User: The target is the bacterial hydrogenase maturation nickel metallochaperone HypA.

Target sequence: MHEYSFMQTIVTSILETLKQEQITAPVEEVVLRVGVLEVHSEAAARQAYELLVKGTPLEQARLNLSVFPPLLECPACSLAQAYDAGAHLHPQELAAGAVCPRCGAAARVSGGQGVGKLELVVADPEGPADV

Starting binder: SIVEAVKSLGLSEEEQVEILADFFIAFVLRGDEEDEEDIREIVRYLRRLAQKDTKYFRYLHSRFEEVMKSERMEELARLILGGHKLITL

Structure prediction before any mutation:
């Protein structure tokens, strides 16, 4: 399953970072923005995450997952916006490009790949006292 | 009290955080001694909310990074953001 392999890479990277930084405080939130080409089903990605984090320091952390689309760019009119391919998005559709919704010229479609953000919110019990 | 006034507007918690962050930044940058009590109240309230829900912590963290820094602004921002750390991978 594509989502499982992708999420396994993410979870492994987080766990390696926690070990290297010797972070033992609870992880409260994992913030993950991913390209739509990495995660076709957000629900499948969430399910994979839940399986992968069982028995790890991440088990109780909330997953804040969001998916970003490709970019449509029109060289004729300079329009730049999120590309909405409807129900399905495949790499072949990106290669074909699109028709600019503003001026009708051929527009380039790119992006929607990789990780846009990966952040951890970790408890800090040694923080400043109450004011 | 500015915090009580904002809470009485019938706004969502998210809207309260946004408005109070704006007041906090404005008051600290202005440096008026008359605002010190209001600043302390805002710090306590925003800290409580940031500790309760990490979405407020992340919003305030991002908001304070965008502001022109002073020693006092940084000190007070650390009090608001206390209780959590952000790690970027």
């Amino acid at each position: 399953m594509h989502e499982y392999s992708f999420m396994q890479t993410i979870v492994t990277s987080i766990l390696e970072t926690l070990k290297q930084e010797q972070i033992t405080a609870p992880v409260e939130e994992v913030v993950l923005r991913v390209g739509v080409l990495e995660v076709h089903s957000e629900a499948a990605a969430r399910q994979a995450y839940e399986l992968l984090v069982k028995g790890t320091p991440l088990e109780q952390a909330r997953l804040n997952l969001s998916v970003f689309p490709p970019l449509l760019e029109c060289p004729a009119c300079s329009l730049a916006q999120a590309y909405d391919a409807g129900a399905h998005l495949h790499p072949q559709e990106l290669a074909a490009g699109a028709v600019c919704p503003r001026c009708g010229a051929a527009a380039r479609v790119s992006g929607g790949q990789g990780v846009g953000k990966l952040e951890l919110v970790v408890a800090d019990p040694e923080g400043p006292a109450d004011v | 009290s500015i915090v009580e006034a904002v809470k009485s507007l019938g706004l969502s918690e998210e809207e309260q955080v946004e408005i109070l962050a704006d007041f906090f930044i404005a008051f600290v940058l202005r440096g008026d001694e008359e605002d010190e009590e209001d600043i302390r109240e805002i710090v306590r309230y925003l800290r409580r909310l940031a500790q309760k829900d990490t979405k407020y912590f992340r919003y305030l963290h991002s908001r304070f990074e965008e502001v022109m820094k002073s020693e006092r602004m940084e000190e007070l921002a650390r009090l608001i953001l206390g209780g959590h750390k952000l790690i970027t991978l």

Every structure here is predicted, and every binding outcome is inferred from those predictions rather than measured.

Do the binder edits R58H and L89Y compromise binding relative to the starting design?

Advisor: Yes, predicted binding is far worse. Binder Arg58 forms a salt bridge with target Glu29 and lies against Val31 and Val121, while the shorter histidine makes only a hydrogen bond to Glu29. At the binder's tip, Tyr89 gains a hydrogen bond to target Thr17 but loses leucine's contact with Ile14. Either loss could be responsible. The starting design remains the parent.

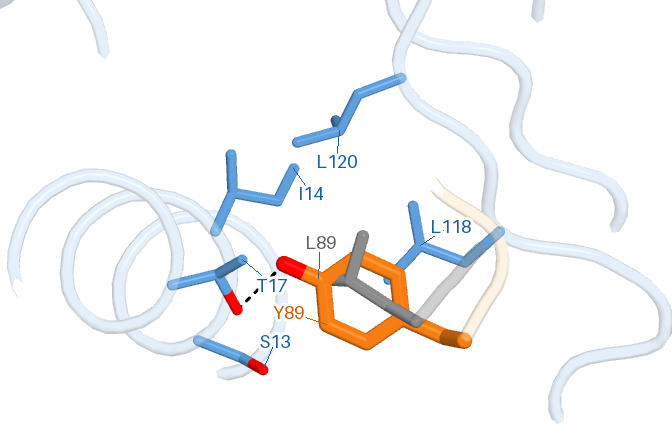
L89Y is shown near target Ile14, Thr17 and Leu118, with the old side chain gray, the new one orange and target residues blue. Each close-up shows one of several predicted models, with close polar atoms joined by dashes; the description keeps to bonds found in a majority of the models.

User: What would you anticipate from T54M with L79W?

Advisor: A steep decline in predicted binding. Binder Thr54 hydrogen-bonds to target Glu29 and Arg62, and binder Leu79 rests against Pro128 and Val131 in the target's tail. The candidate has no reliable pose, so lost polar bonds and crowding by tryptophan are only possible explanations.

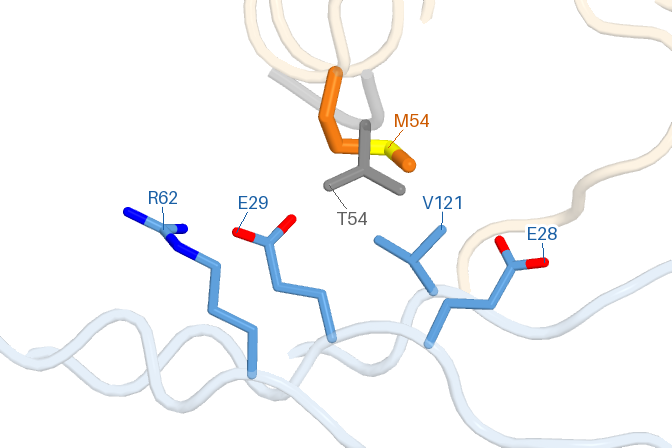
T54M is shown with target Glu29, Arg62 and Val121.

User: What would you expect R44F and H84L to do to binding strength?

Advisor: Probably nothing, so the parent stays. Binder Phe44 touches target Val131 as arginine does. On the binder's strand, Leu84 gives up histidine's hydrogen bond to target Glu28 but still meets Val121, suggesting that this bond is dispensable.

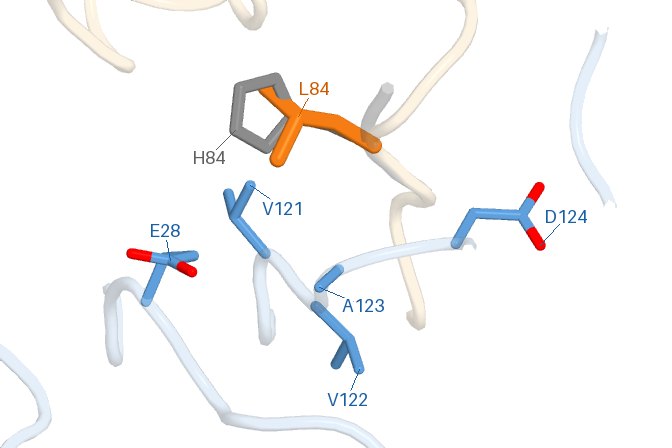
H84L is shown with target Glu28 and Val121.

User: Is the candidate with R78K and L89V predicted to improve on the parent?

Advisor: No, it is roughly equal and is not kept. Binder position 78 only grazes target Pro128 either way. Binder Val89 preserves leucine's contacts with target Ile14, Thr17, Leu118 and Leu120 and adds Ser13, so a smaller aliphatic residue seems to suit this largely nonpolar patch.

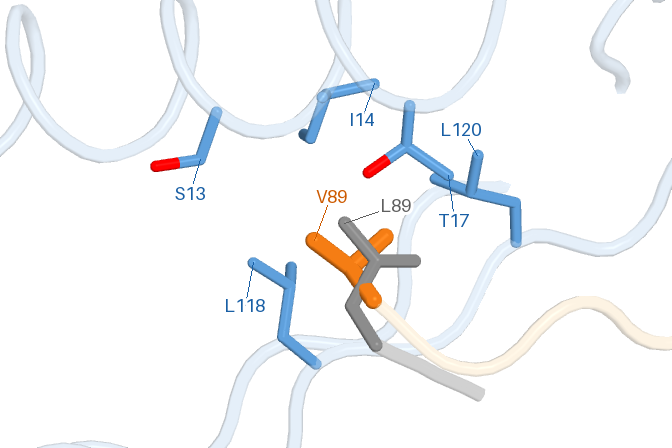
L89V is shown with target Ser13, Ile14, Thr17, Leu118 and Leu120.

User: Do H84F and L86G compromise binding relative to the parent?

Advisor: Yes, severely, according to the prediction. In the parent's strand, His84 meets target Glu28 and Val121, and Leu86 lies against target Glu119. The candidate cannot be placed with confidence. Glycine removes a side chain and may loosen the strand, though its effect is not isolated.

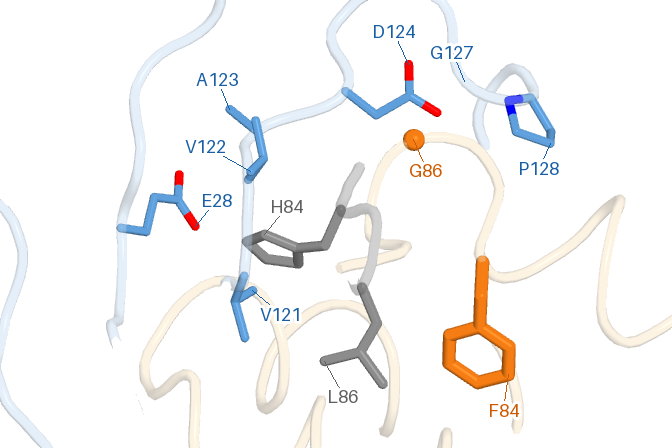
H84F and L86G are overlaid on the parent's pose, with target Glu28, Val121 and Asp124.

User: If the binder carries H84Y and T88R, what outcome do you anticipate?

Advisor: An improvement in predicted binding, making this the new parent. Binder Tyr84 trades histidine's hydrogen bond for broader packing across target Glu28, Val121, Val122 and Ala123. Binder Arg88 keeps threonine's contact with target Glu119 and adds a salt bridge to it. The larger ring, the complementary charge or both may help.

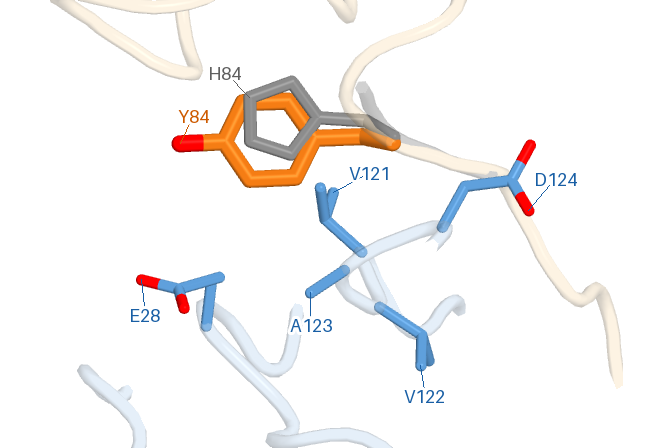
H84Y is shown with target Glu28, Val121, Val122 and Ala123.

User: What should M68Q and G83Q do to binding strength, if anything?

Advisor: Probably strengthen it, and both edits carry forward. Binder Gln83 retains glycine's backbone hydrogen bond with target Asp124, and its amide reaches the backbone of target Pro125 and Gly127. Binder Arg47 also gains contacts with target Ala129 and Val131. Binder position 68 has no persistent contact before or after, so a better grip on the tail is plausible, but neither edit is tested alone.

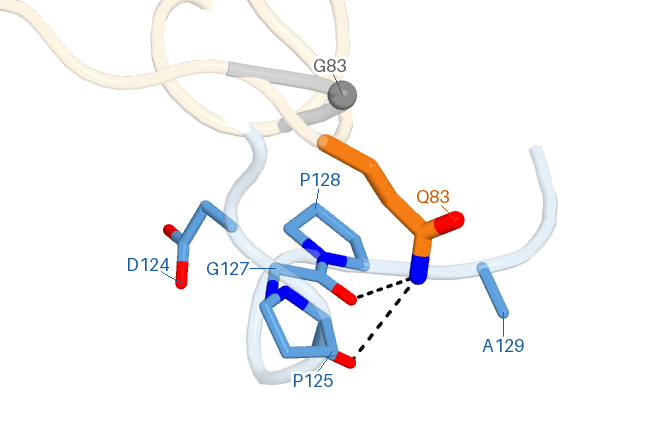
G83Q is shown with target Asp124, Pro125 and Gly127.

User: Is the R48E and R78Y candidate predicted to improve on this parent?

Advisor: No, it is about level, and the parent stands. Binder position 48 makes no lasting contact either way, and Tyr78 leans on target Pro128 as arginine does. Binder Gln83 loses its bonds to target Pro125 and Gly127 without evident cost, which cautions against treating them as essential.

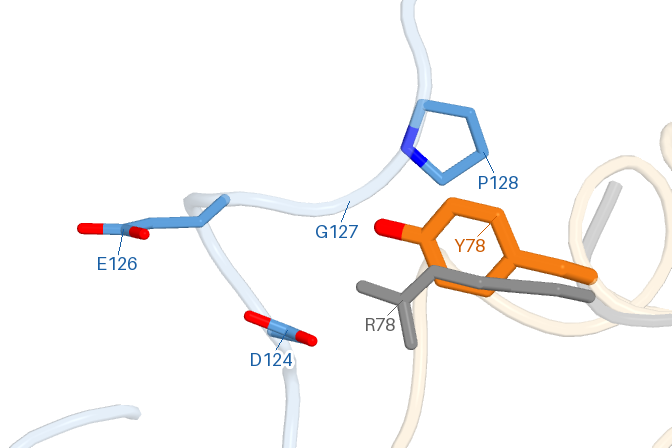
R78Y is shown with target Gly127 and Pro128.

User: Do Y84L and L89F compromise binding?

Advisor: Yes, predicted binding falls sharply, and no dependable pose emerges. Leucine removes the binder ring that covers target Glu28, Val121 and Ala123. Phenylalanine may be too bulky where binder Leu89 meets target Ile14 and Leu120, echoing the Tyr89 candidate, though both involve a second edit.

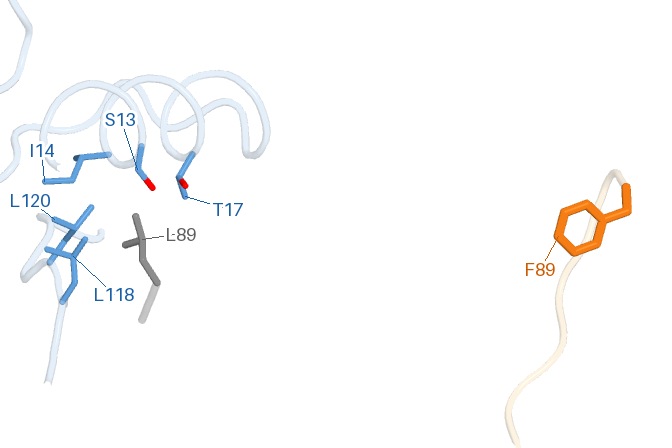
L89F is overlaid on the parent's pose, with target Ile14, Thr17 and Leu120.

User: What outcome would you anticipate from G82Y with I87Y?

Advisor: A decline in predicted binding. Binder Tyr82 settles against target Gly127 and Pro128, which glycine only brushes, and binder Tyr87 keeps isoleucine's contacts with target Ile23 and Val122. However, binder Arg44 loses target Val131, and binder Arg47 loses its hydrogen bonds to the tail. The added bulk may shift that tail.

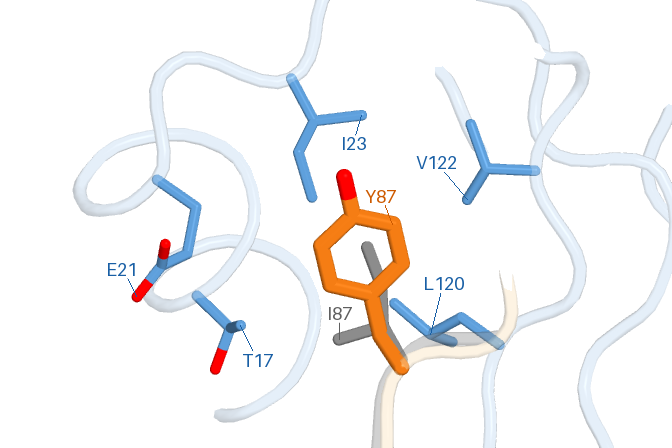
I87Y is shown with target Ile23, Leu120 and Val122.

User: What do you expect L79W and Y84F to do to binding strength?

Advisor: Probably weaken it greatly. Binder Phe84 keeps tyrosine's packing partners, but Trp79 scarcely reaches target Pro128 and loses leucine's contact with Val131. Binder Gln83 also loses its side-chain hydrogen bonds. This suggests that tryptophan fits the tail poorly, although the missing tyrosine hydroxyl could contribute.

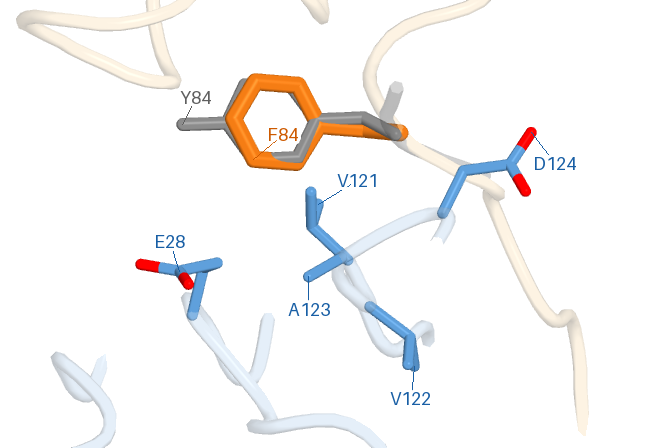
Y84F is shown with target Glu28, Val121 and Ala123.

User: Is L79V with L86R predicted to be an improvement?

Advisor: No, a large step backward, with no trustworthy pose. Valine may be too short to replace binder Leu79 against target Pro128 and Val131. Arginine at binder position 86 might seem suited to target Glu119, which leucine touches, but a nearby opposite charge does not guarantee a salt bridge.

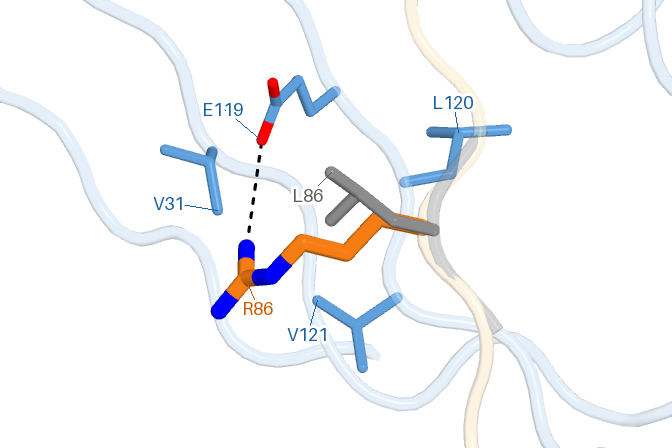
L86R is shown with target Val31, Glu119 and Val121.

User: Do R58N and L86Y compromise binding relative to the parent?

Advisor: Yes, predicted binding is much poorer, and the pose is uncertain. Asparagine lacks the charge and reach that binder Arg58 brings to target Glu29, Val31 and Val121. Tyrosine may also fit poorly where binder Leu86 meets target Glu119. Their effects cannot be separated.

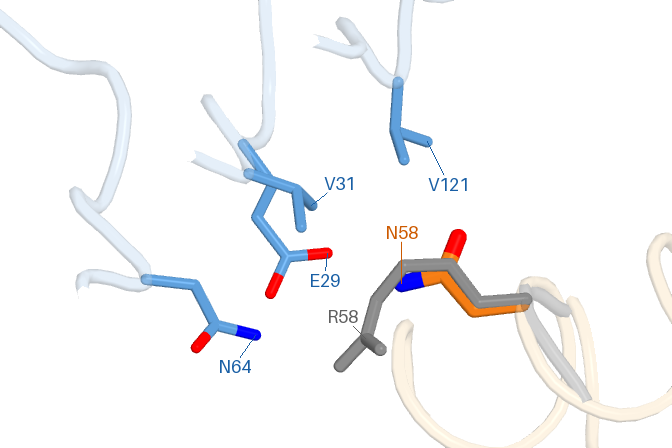
R58N is overlaid on the parent's pose, with target Glu29, Val31 and Val121.

User: If the binder carries R44Y and R47A, what would you anticipate?

Advisor: A decline in computed binding. Both binder positions still touch target Val131, but alanine cannot reproduce arginine's hydrogen bonds to the backbone of target Pro128 and Ala129. Binder Gln83 also lets go of target Pro125 and Gly127. Since the earlier Phe44 candidate tolerates a ring, R47A seems the likelier cause.

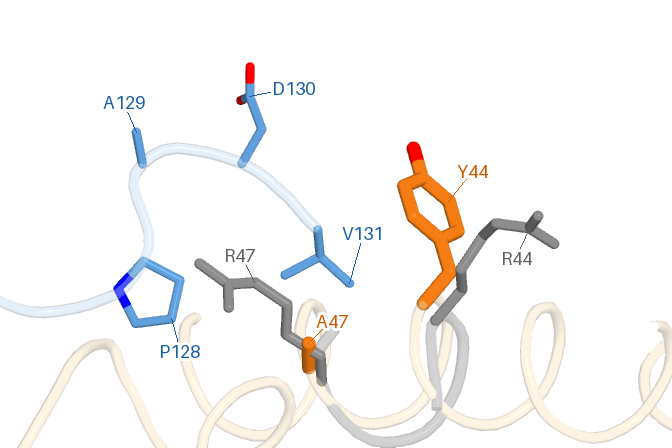
R47A and R44Y are shown with target Pro128, Ala129 and Val131.

User: What would you expect G82V and R88H to do to binding?

Advisor: Probably weaken it a great deal. Histidine, shorter and mostly neutral, is unlikely to preserve binder Arg88's salt bridge with target Glu119. Valine may strain the binder loop where Gly82 skims target Gly127 and Pro128. With no credible pose, both explanations are conjecture.

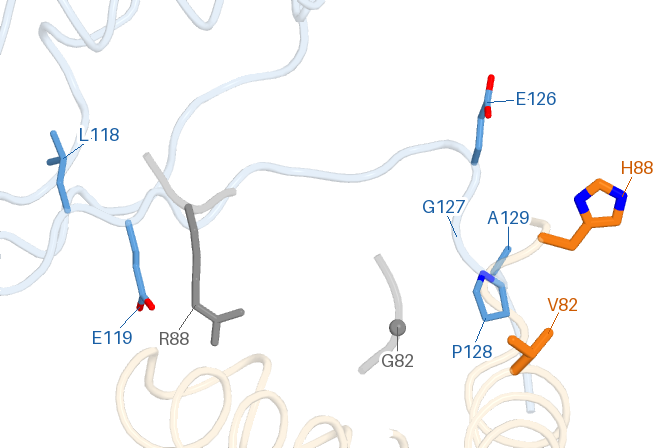
R88H and G82V are overlaid on the parent's pose, with target Glu119, Gly127 and Pro128.

User: Is R78H with L89M predicted to improve on the parent?

Advisor: No, it is roughly equal, so the parent stays. Binder His78 keeps arginine's contact with target Pro128. Flexible, nonpolar Met89 covers the same patch as the binder's leucine and adds target Ser13. Some hydrogen bonds from binder Arg47 and Gln83 to the tail disappear without a clear penalty.

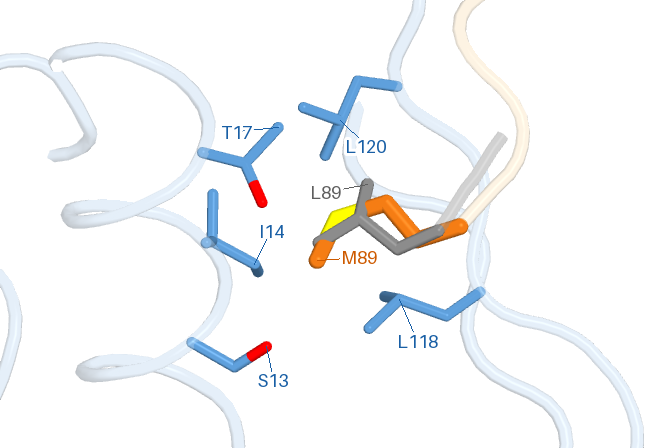
L89M is shown with target Ser13, Ile14, Thr17, Leu118 and Leu120.

User: Which design is best overall, and what does this target want?

Advisor: The design carrying M68Q, G83Q, H84Y and T88R has a confidently modelled interface and far better predicted binding than the start.

Final binder: SIVEAVKSLGLSEEEQVEILADFFIAFVLRGDEEDEEDIREIVRYLRRLAQKDTKYFRYLHSRFEEVQKSERMEELARLILGQYKLIRL

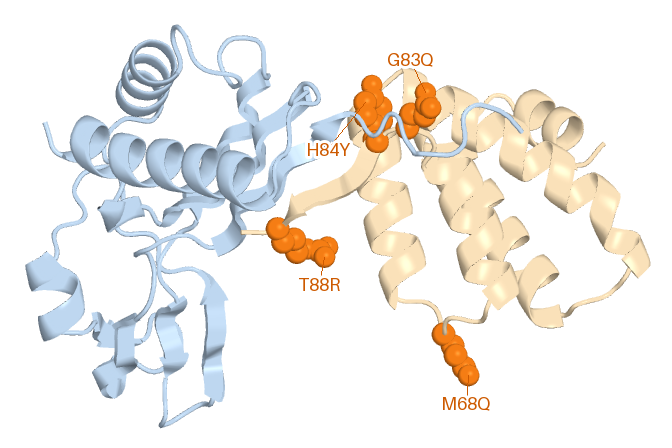
The final complex shows the target in pale blue and the binder in pale orange, with side chains that differ from the start as orange spheres.

The predictions favor a binder strand and flanking residues that pair with the backbone of target Leu118, Leu120, Val122 and Asp124. Along this binder segment, they favor Tyr84 for broad packing, Leu86 and Ile87 left intact, and Arg88 opposite target Glu119. Binder position 89 accepts leucine, valine or methionine.

On the binder's helices, they favor polar Thr54 and long, positive Arg58 facing target Glu29. The target's tail appears best held by binder Leu79, with hydrogen-bond donors at binder positions 47 and 83, while position 78 tolerates variety.

They disfavor binders that shorten Arg47 or Arg58, replace Leu79 or Leu86, enlarge Gly82, or put an aromatic ring at position 89. Because the edits come in pairs, each of these preferences remains an inference.